# Mutating a nanobody against a Flavobacteriaceae lipid kinase

The target is a diacylglycerol/lipid kinase family protein from Flavobacteriaceae.

Target sequence: MDISWFLIVNPTAGNGKFDEKWKKIQAHLKNQKISYSFALTAHSKHEVTLAQQAINKGFTHIISVGGDGTLHHVINGIMTQNFIPTSKITVGVIPLGTGNDWIKTYGIS

Starting nanobody, numbered sequentially like the target: EVQLQASGGGLVQPGGSLRLSCAASGITISGVHLSWYRQAPGKQREVVATIHSSGSTFYQDSVEGRFTISRDMAKNTVYLQMNSLKPEDTAVYFCNAFRVGYGFEDYWGQGTQVTVSS

In silico complex, binder last:
């Protein structure tokens, strides 16, 4: 069964190289045949709202794309909603920091 | 203008079945995510099932194994097959289509009442 991932993407991350990094991330996801949707954050703490909206719509696999602040707000959104038990939600991380960062996934319970 | 026309609600006995339909116009359903929500009296609207644009599905725990979301691209219609209905499934059911970008772009249909009672 295919999993549909929801990516919450902070376009202000990546040290001024967001466009380049984001293109590479999307190419990698497509090469791995990962089904995904994404939303770009438009302001501070938008990740909280986007995470809760995504969960309300039946996304159970959320990826934070950005830095530690982006992840912090995504987690906050997941932990403060009550639409779907957090035990059913998986969080992944794609840092827009330096170098060879890779997706990490976590179960939330 | 995007319109979602939900139908198929009604009164049914426990253990019965209903099939909800939601015909879309002004939007092609193959490119969007589609959901059914329900709202019981005095409760928040809650997601029941979603079919993502990829075709992958989500079901709320209380309906998994009993309800099936599906879509017919040729008819531009999304369905909810509801089997083994329980009194707890009594609610107004709404269909929703959404796109994702800088946020969520939602389109909502009007509700259709489902009542499960003997």
């Amino acid at each position: 069964m295919d999993i549909s991932w929801f990516l919450i993407v902070n376009p202000t991350a990546g040290n001024g190289k967001f466009d380049e990094k984001w293109k590479k991330i999307q190419a990698h996801l497509k090469n791995q045949k990962i089904s995904y949707s994404f939303a770009l954050t438009a302001h501070s703490k938008h990740e909280v709202t986007l995470a809760q909206q995504a969960i309300n719509k039946g996304f159970t696999h959320i990826i934070s794309v950005g830095g530690d602040g982006t992840l912090h707000h995504v987690i906050n959104g997941i932990m403060t909603q009550n639409f779907i038990p957090t035990s059913k939600i998986t969080v992944g991380v794609i840092p827009l920091g330096t170098g060879n960062d890779w997706i990490k996934t976590y179960g939330i319970s | 203008e995007v319109q979602l026309q939900a139908s198929g609600g009604g009164l049914v006995q426990p253990g019965g079945s209903l099939r909800l339909s939601c015909a879309a116009s002004g939007i092609t359903i193959s490119g969007v995510h589609l959901s059914w929500y329900r709202q019981a009296p005095g409760k928040q609207r809650e997601v029941v099932a979603t079919i993502h644009s990829s075709g992958s599905t989500f079901y709320q725990d209380s309906v998994e194994g009993r309800f099936t979301i599906s879509r017919d691209m040729a008819k531009n219609t999304v369905y909810l097959q509801m089997n083994s209905l329980k009194p707890e499934d009594t609610a107004v059911y709404f269909c929703n289509a959404f796109r994702v970008g800088y946020g969520f772009e939602d389109y909502w249909g009007q509700g259709t009442q489902v009542t499960v009672s003997s």

All structures and binding outcomes here are computer predictions, not measurements.

## 1. F58Y + F104I

This mutant was inferior to the starting design by the score. In CDR2, Y58 kept the phenylalanine's contacts with target G58, T60 and I84. In CDR3, F104 had lain against target F6, L50, Q53, A54 and K57, whereas isoleucine reached only Q53. Lost hydrophobic contact was a plausible cause in this setting.

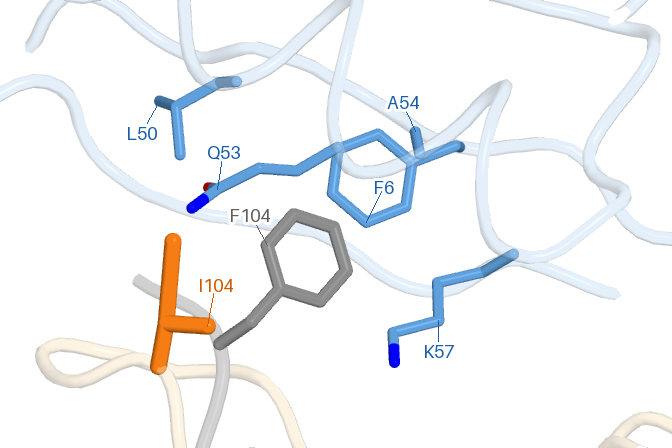
F104I beside target F6, L50, Q53, A54 and K57, with the old side chain gray, the new one orange and the target blue. Here and below, any dashes link polar atoms that lie close in one sampled model; the discussion ignores those that don't recur across predictions.

## 2. S56D + G101E

The modelled interface improved, making this the best design so far. In CDR2, S56 had touched target D2; aspartate instead met I3 and hydrogen-bonded to the S4 backbone. Binder H52, S54 and Y59 also formed new hydrogen bonds. In CDR3, E101 gave up glycine's backbone bond with target L40 and only grazed F38. The added CDR2 bonds may have outweighed that loss.

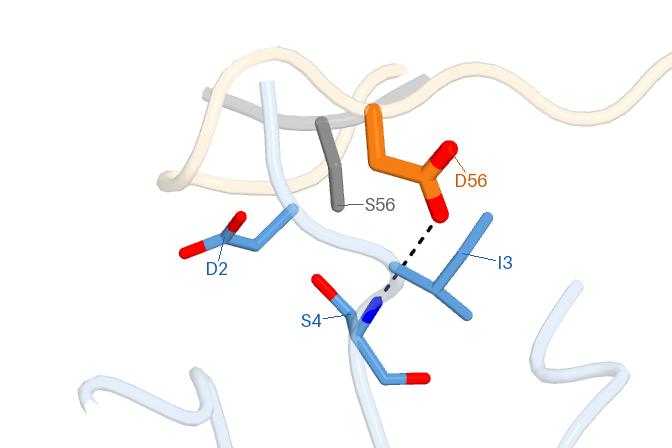
S56D with target D2, I3 and S4.

## 3. F58Y + Y102I

Predicted affinity was lower. Y58 retained the same target neighbours, and CDR3 position 102 had no lasting contact before or after. Binder Q60 lost its hydrogen bond to the target F83 backbone, but the contacts explained little else.

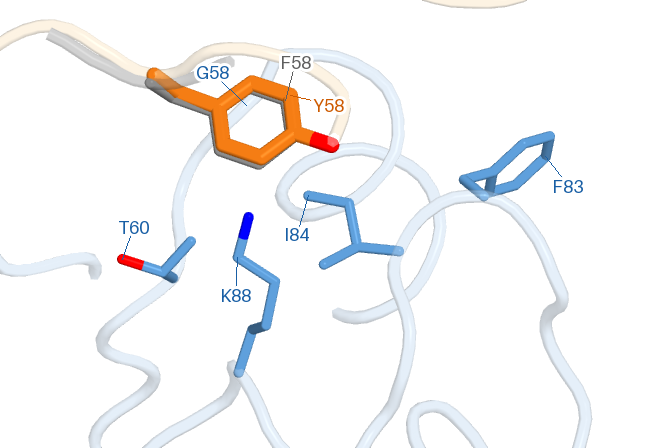
F58Y with target G58, T60, F83, I84 and K88.

## 4. D56L + F104W

The modelled interface deteriorated sharply. Leucine rested against target D2, I3 and S4 but could not replace aspartate's hydrogen bond, and the bonds that binder H52, S54 and Y59 had gained in mutant 2 vanished. The bulkier W104 reached target L50 but left A54 and K57. Either change could have been responsible.

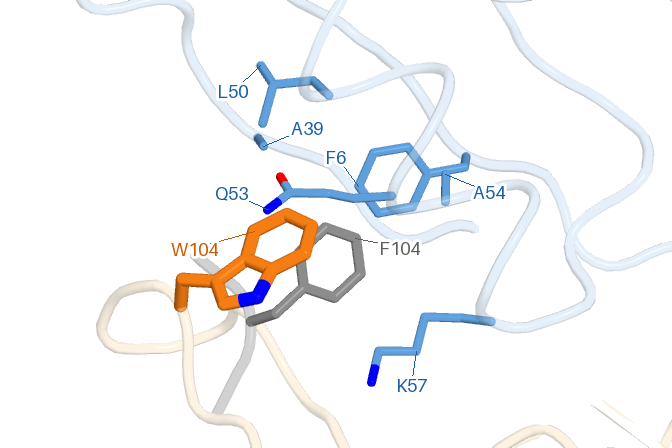
F104W with target F6, L50, Q53, A54 and K57.

## 5. F58Y + E101G

This pair was predicted to be strongly deleterious. Y58 kept target I84 but lost G58 and T60. Restoring glycine at 101 removed a marginal contact with target F38 without recovering the L40 bond. Binder S54, Y59 and Q60 lost hydrogen bonds too, suggesting a loosened CDR2 region.

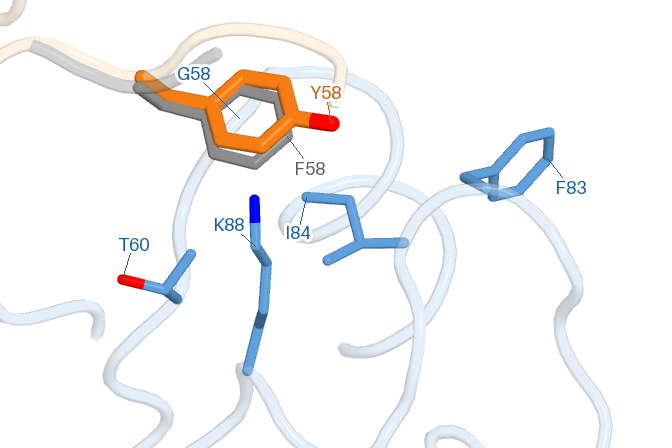
F58Y with target G58, T60, F83, I84 and K88.

## 6. H33N + D56T

The mutant was expected to be a weaker binder. In CDR1, H33 had hydrogen-bonded to target S37 and touched F59; the shorter asparagine did neither. T56 contacted target D2 and I3 but lacked the S4 backbone bond. Both mutations removed polar links, so the cost could not be assigned to one.

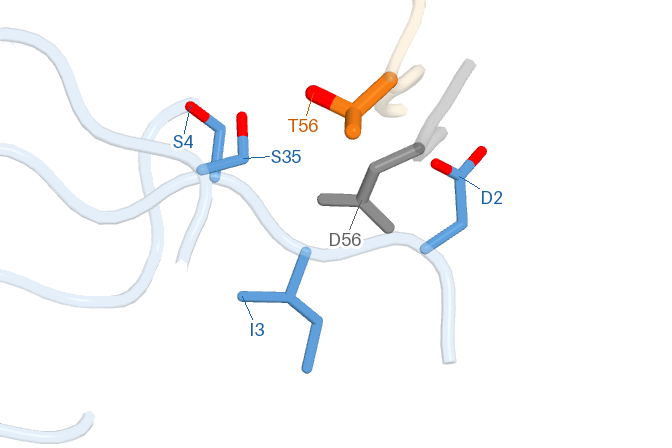
D56T with target D2, I3, S4 and S35.

## 7. H52T + G55V + F58W + V100N

Predicted affinity was far lower, and no reliable complex emerged. Binder H52 had contacted target S4, G58 and F59, while G55 had skimmed M1. Binder F58 had covered target G58, T60 and I84, and V100 had met F6 and S37. Which mutation upset this arrangement remained unknown.

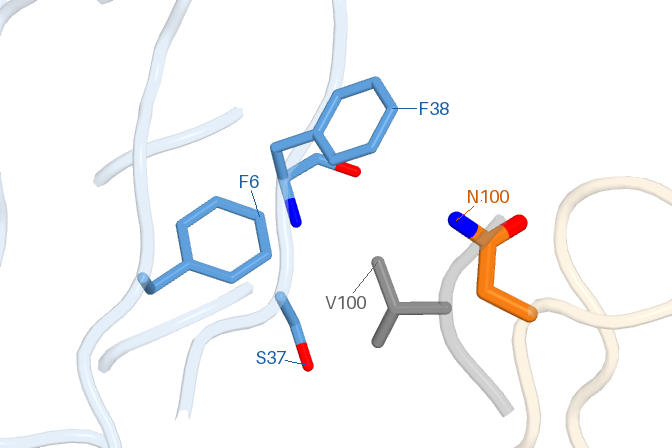
V100N overlaid on the earlier pose, with target F6, S37 and F38.

## 8. S35G + S54N + F58T + N96K

This mutant was far inferior by the score. Binder G35 lost serine's faint contact with target K57. N54 added a hydrogen bond to target S35, and T58 bonded to the target G58 backbone but abandoned T60 and I84. In CDR3, K96 put a positive charge near target K57, which asparagine had only brushed. Repulsion and reduced packing probably outweighed the new bonds.

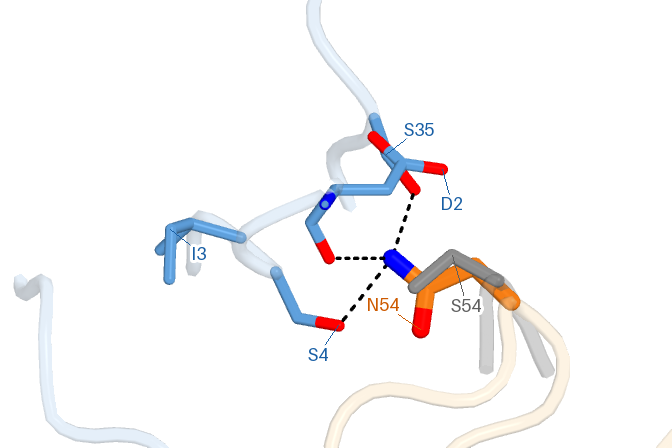
S54N with target D2, I3, S4 and S35.

## 9. T50M + Y59F

The modelled interface deteriorated, and the nanobody adopted a different pose. In CDR2, methionine replaced threonine's hydrogen bond to the target K57 backbone with packing against K57, G58 and F83. Binder position 59 lost its backbone bond to target K88 and only grazed N82 and F83. Those bonds may have helped hold the earlier orientation.

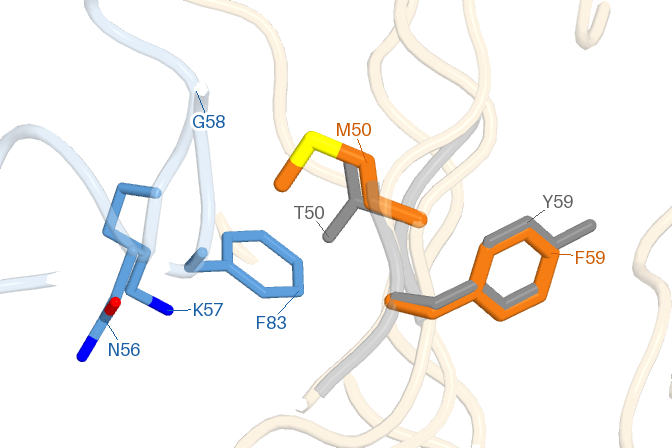
T50M + Y59F with target N56, K57, G58 and F83, the old binder overlaid on the new pose.

## 10. F58L + F104N

The result was expected to be a much weaker binder. In a shifted pose, L58 kept the ring's contacts and added target F83. N104, however, left target F6, Q53, A54 and K57, and scarcely reached F38 and A39. A small polar amide probably suited this largely hydrophobic patch poorly.

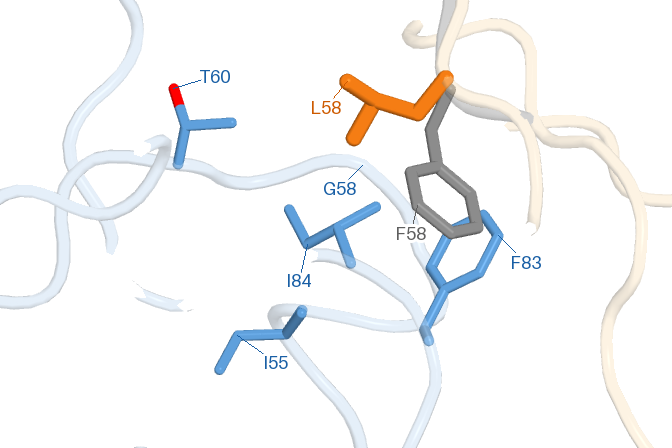
F58L with target I55, G58, T60, F83 and I84, the old binder overlaid on the new pose.

## 11. F98M + D106E

These CDR3 mutations were predicted to be highly deleterious, leaving no dependable pose. F98 had rested on target K57 and F59, and D106 had formed a salt bridge with K57. Although methionine stayed hydrophobic and glutamate stayed acidic, ring shape or side-chain length may have mattered around this lysine.

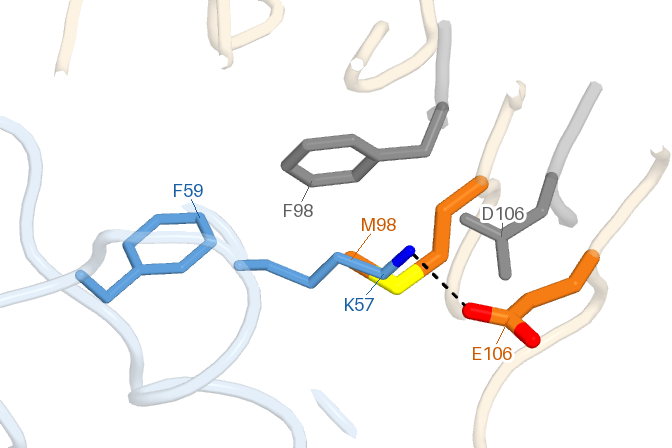
F98M + D106E with target K57 and F59.

## 12. D56E + F58Y

Predicted affinity was much lower. E56 kept aspartate's contacts with target I3 and S4 and added a hydrogen bond to S4, while Y58 kept its neighbours. Binder Q60 lost its bond to target F83, but the contacts did not explain so large a drop.

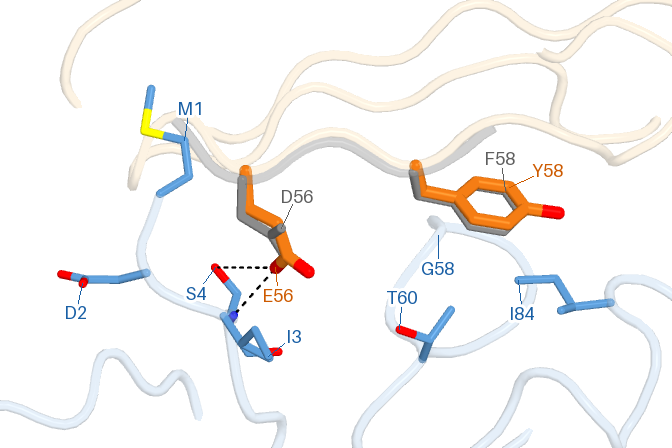
D56E + F58Y with target D2, I3, S4, G58, T60 and I84.

## 13. H52Y + F98W + Y102R + F104I

The mutant was far inferior by the score and could not be placed with confidence. Y102 had lacked a stable contact, but binder H52, F98 and F104 had together covered target F6, K57, F59 and nearby residues. Reshaping them simultaneously may have been too disruptive, though no single mutation could be blamed.

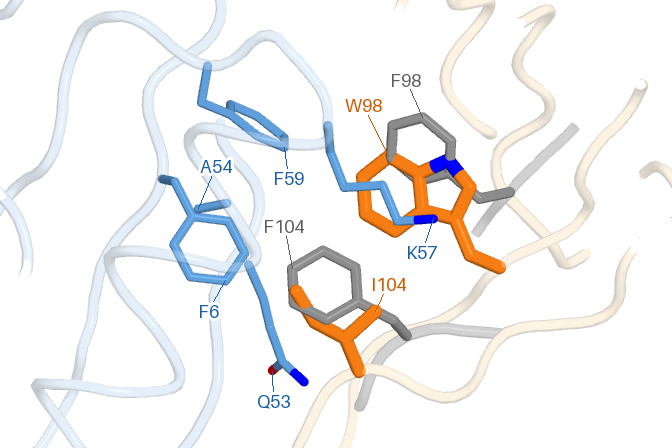
F104I + F98W with target F6, Q53, A54, K57 and F59.

## 14. F98W + V100T

Predicted affinity was higher, and this became the best design so far. W98 kept an aromatic ring against target K57 and F59. Threonine, similar in shape to valine but carrying a hydroxyl, left target S37, retained F6 and hydrogen-bonded to the F38 backbone. The larger ring, the new bond or both may have helped.

The pose also shifted. Binder H33 lost its target contacts, F58 moved to target D2, I3 and S4, and E101 now formed a backbone bond with target L40.

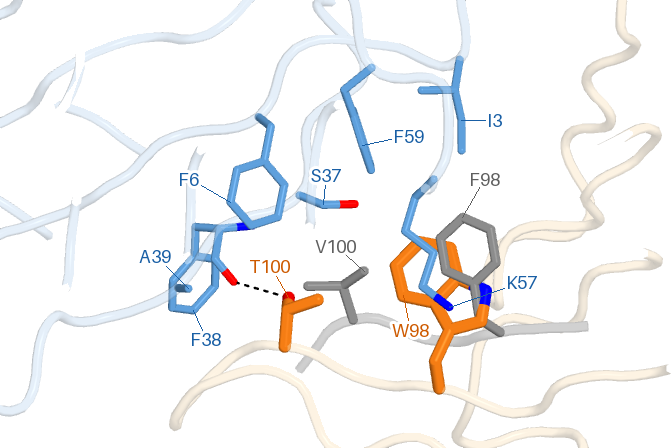
V100T + F98W with target F6, S37, F38, A39, K57 and F59.

## 15. F58Y + Y59N + E101G + F104I

This combination was predicted to be beneficial and was carried forward. Y58 moved to target M1 and G58, while N59, like tyrosine, hardly met M1. G101 lost glutamate's contact with target F38 but kept the L40 backbone bond. I104 retained target F6, L50, Q53 and K57, losing only A54. Binder T100 gained packing against target F38 and A39, and Y102 against A42.

Smaller side chains may have let CDR3 settle closer. F58Y, E101G and F104I had all appeared in inferior mutants, so their effects probably depended on the surrounding sequence and pose.

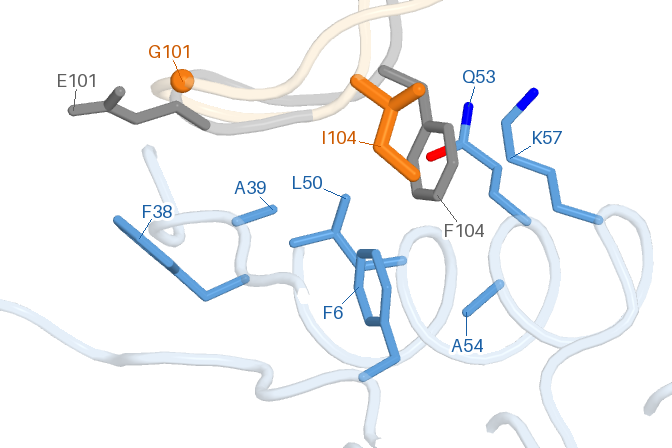
F104I + E101G with target F6, F38, A39, L50, Q53, A54 and K57.

## 16. N96Y + T100K

The modelled interface deteriorated severely, with no trustworthy pose. N96 had only brushed target K57, whereas T100 had nestled against F6, F38 and A39 and bonded to the F38 backbone. A long, charged lysine probably fitted that site badly, although the bulky Y96 could also have interfered.

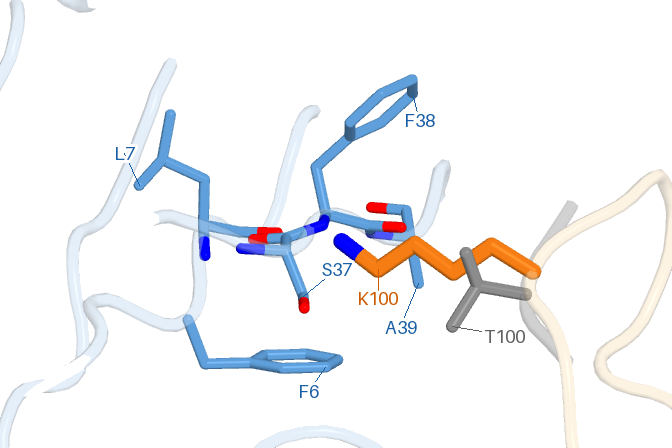
T100K overlaid on the earlier pose, with target F6, S37, F38 and A39.

## 17. D56F + Y102T + I104P + D106T

This mutant was expected to bind far more weakly, and its pose shifted. Position 56 remained marginal, moving from target S35 to D2. T102 lost tyrosine's contacts with target L40 and A42, P104 withdrew from the patch around target F6 and L50, and T106 could not form the K57 salt bridge. Binder G103 also lost its backbone bond with target L40. Together these losses probably undid the grip of CDR3.

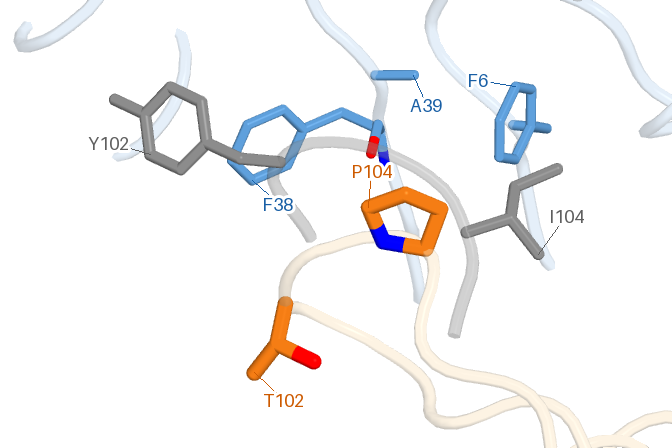
I104P + Y102T with target F6, F38 and A39, the old binder overlaid on the new pose.

## 18. G101Q + G103D

Predicted affinity fell steeply. Q101 preserved the backbone bond with target L40, but D103 lost its own and made only glancing contact with H46, L50 and Q53. Binder I104 lost target F6 and L50, and T100 lost its packing on F38. Since glutamate had been accommodated at 101, the side chain at 103 was the likelier obstacle.

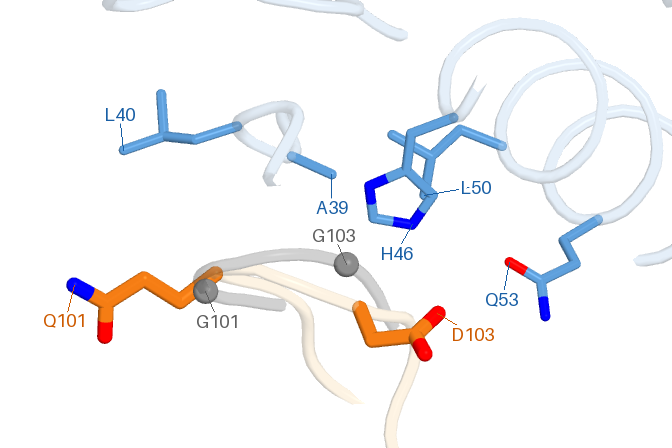
G103D + G101Q with target A39, L40, H46, L50 and Q53.

## What the predictions favored

Mutant 15 was the best overall, far superior to the start by the score and with a confidently modelled interface. It carried S56D + F58Y + Y59N + F98W + V100T + F104I.

Final sequence: EVQLQASGGGLVQPGGSLRLSCAASGITISGVHLSWYRQAPGKQREVVATIHSSGDTYNQDSVEGRFTISRDMAKNTVYLQMNSLKPEDTAVYFCNAWRTGYGIEDYWGQGTQVTVSS

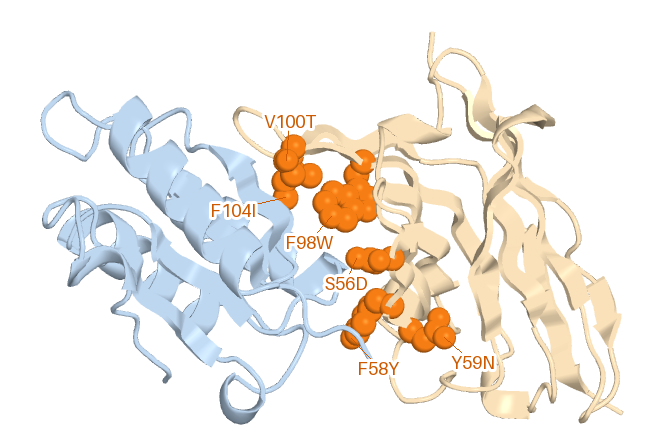
The final complex, with the target pale blue, the binder pale orange and the side chains that differ from the start as orange spheres.

CDR3 carried most of the final interface. The predictions favored an aromatic at binder position 98 against target K57 and F59, and aspartate at 106 to pair with K57. They favored a compact threonine at 100, packing on target F6 and bonding to the F38 backbone. Glycines at 101 and 103 made backbone bonds with target L40, flanking Y102 against L40 and A42. Position 104 suited a hydrophobic side chain over target F6 and L50, first phenylalanine and, in the final setting, isoleucine.

Outside CDR3, framework Y37 hydrogen-bonded to target N56 and V47 touched K57, while binder H52 met target F59 and Y58 met M1 and G58. Every mutant that replaced binder D56 was inferior, though that residue ended with little contact.

The predictions disfavored positive charge near target K57, lysine or asparagine at binder position 100, aspartate at 103, and asparagine, proline or tryptophan at 104. Each was tried alongside other mutations, so these preferences remained inferences.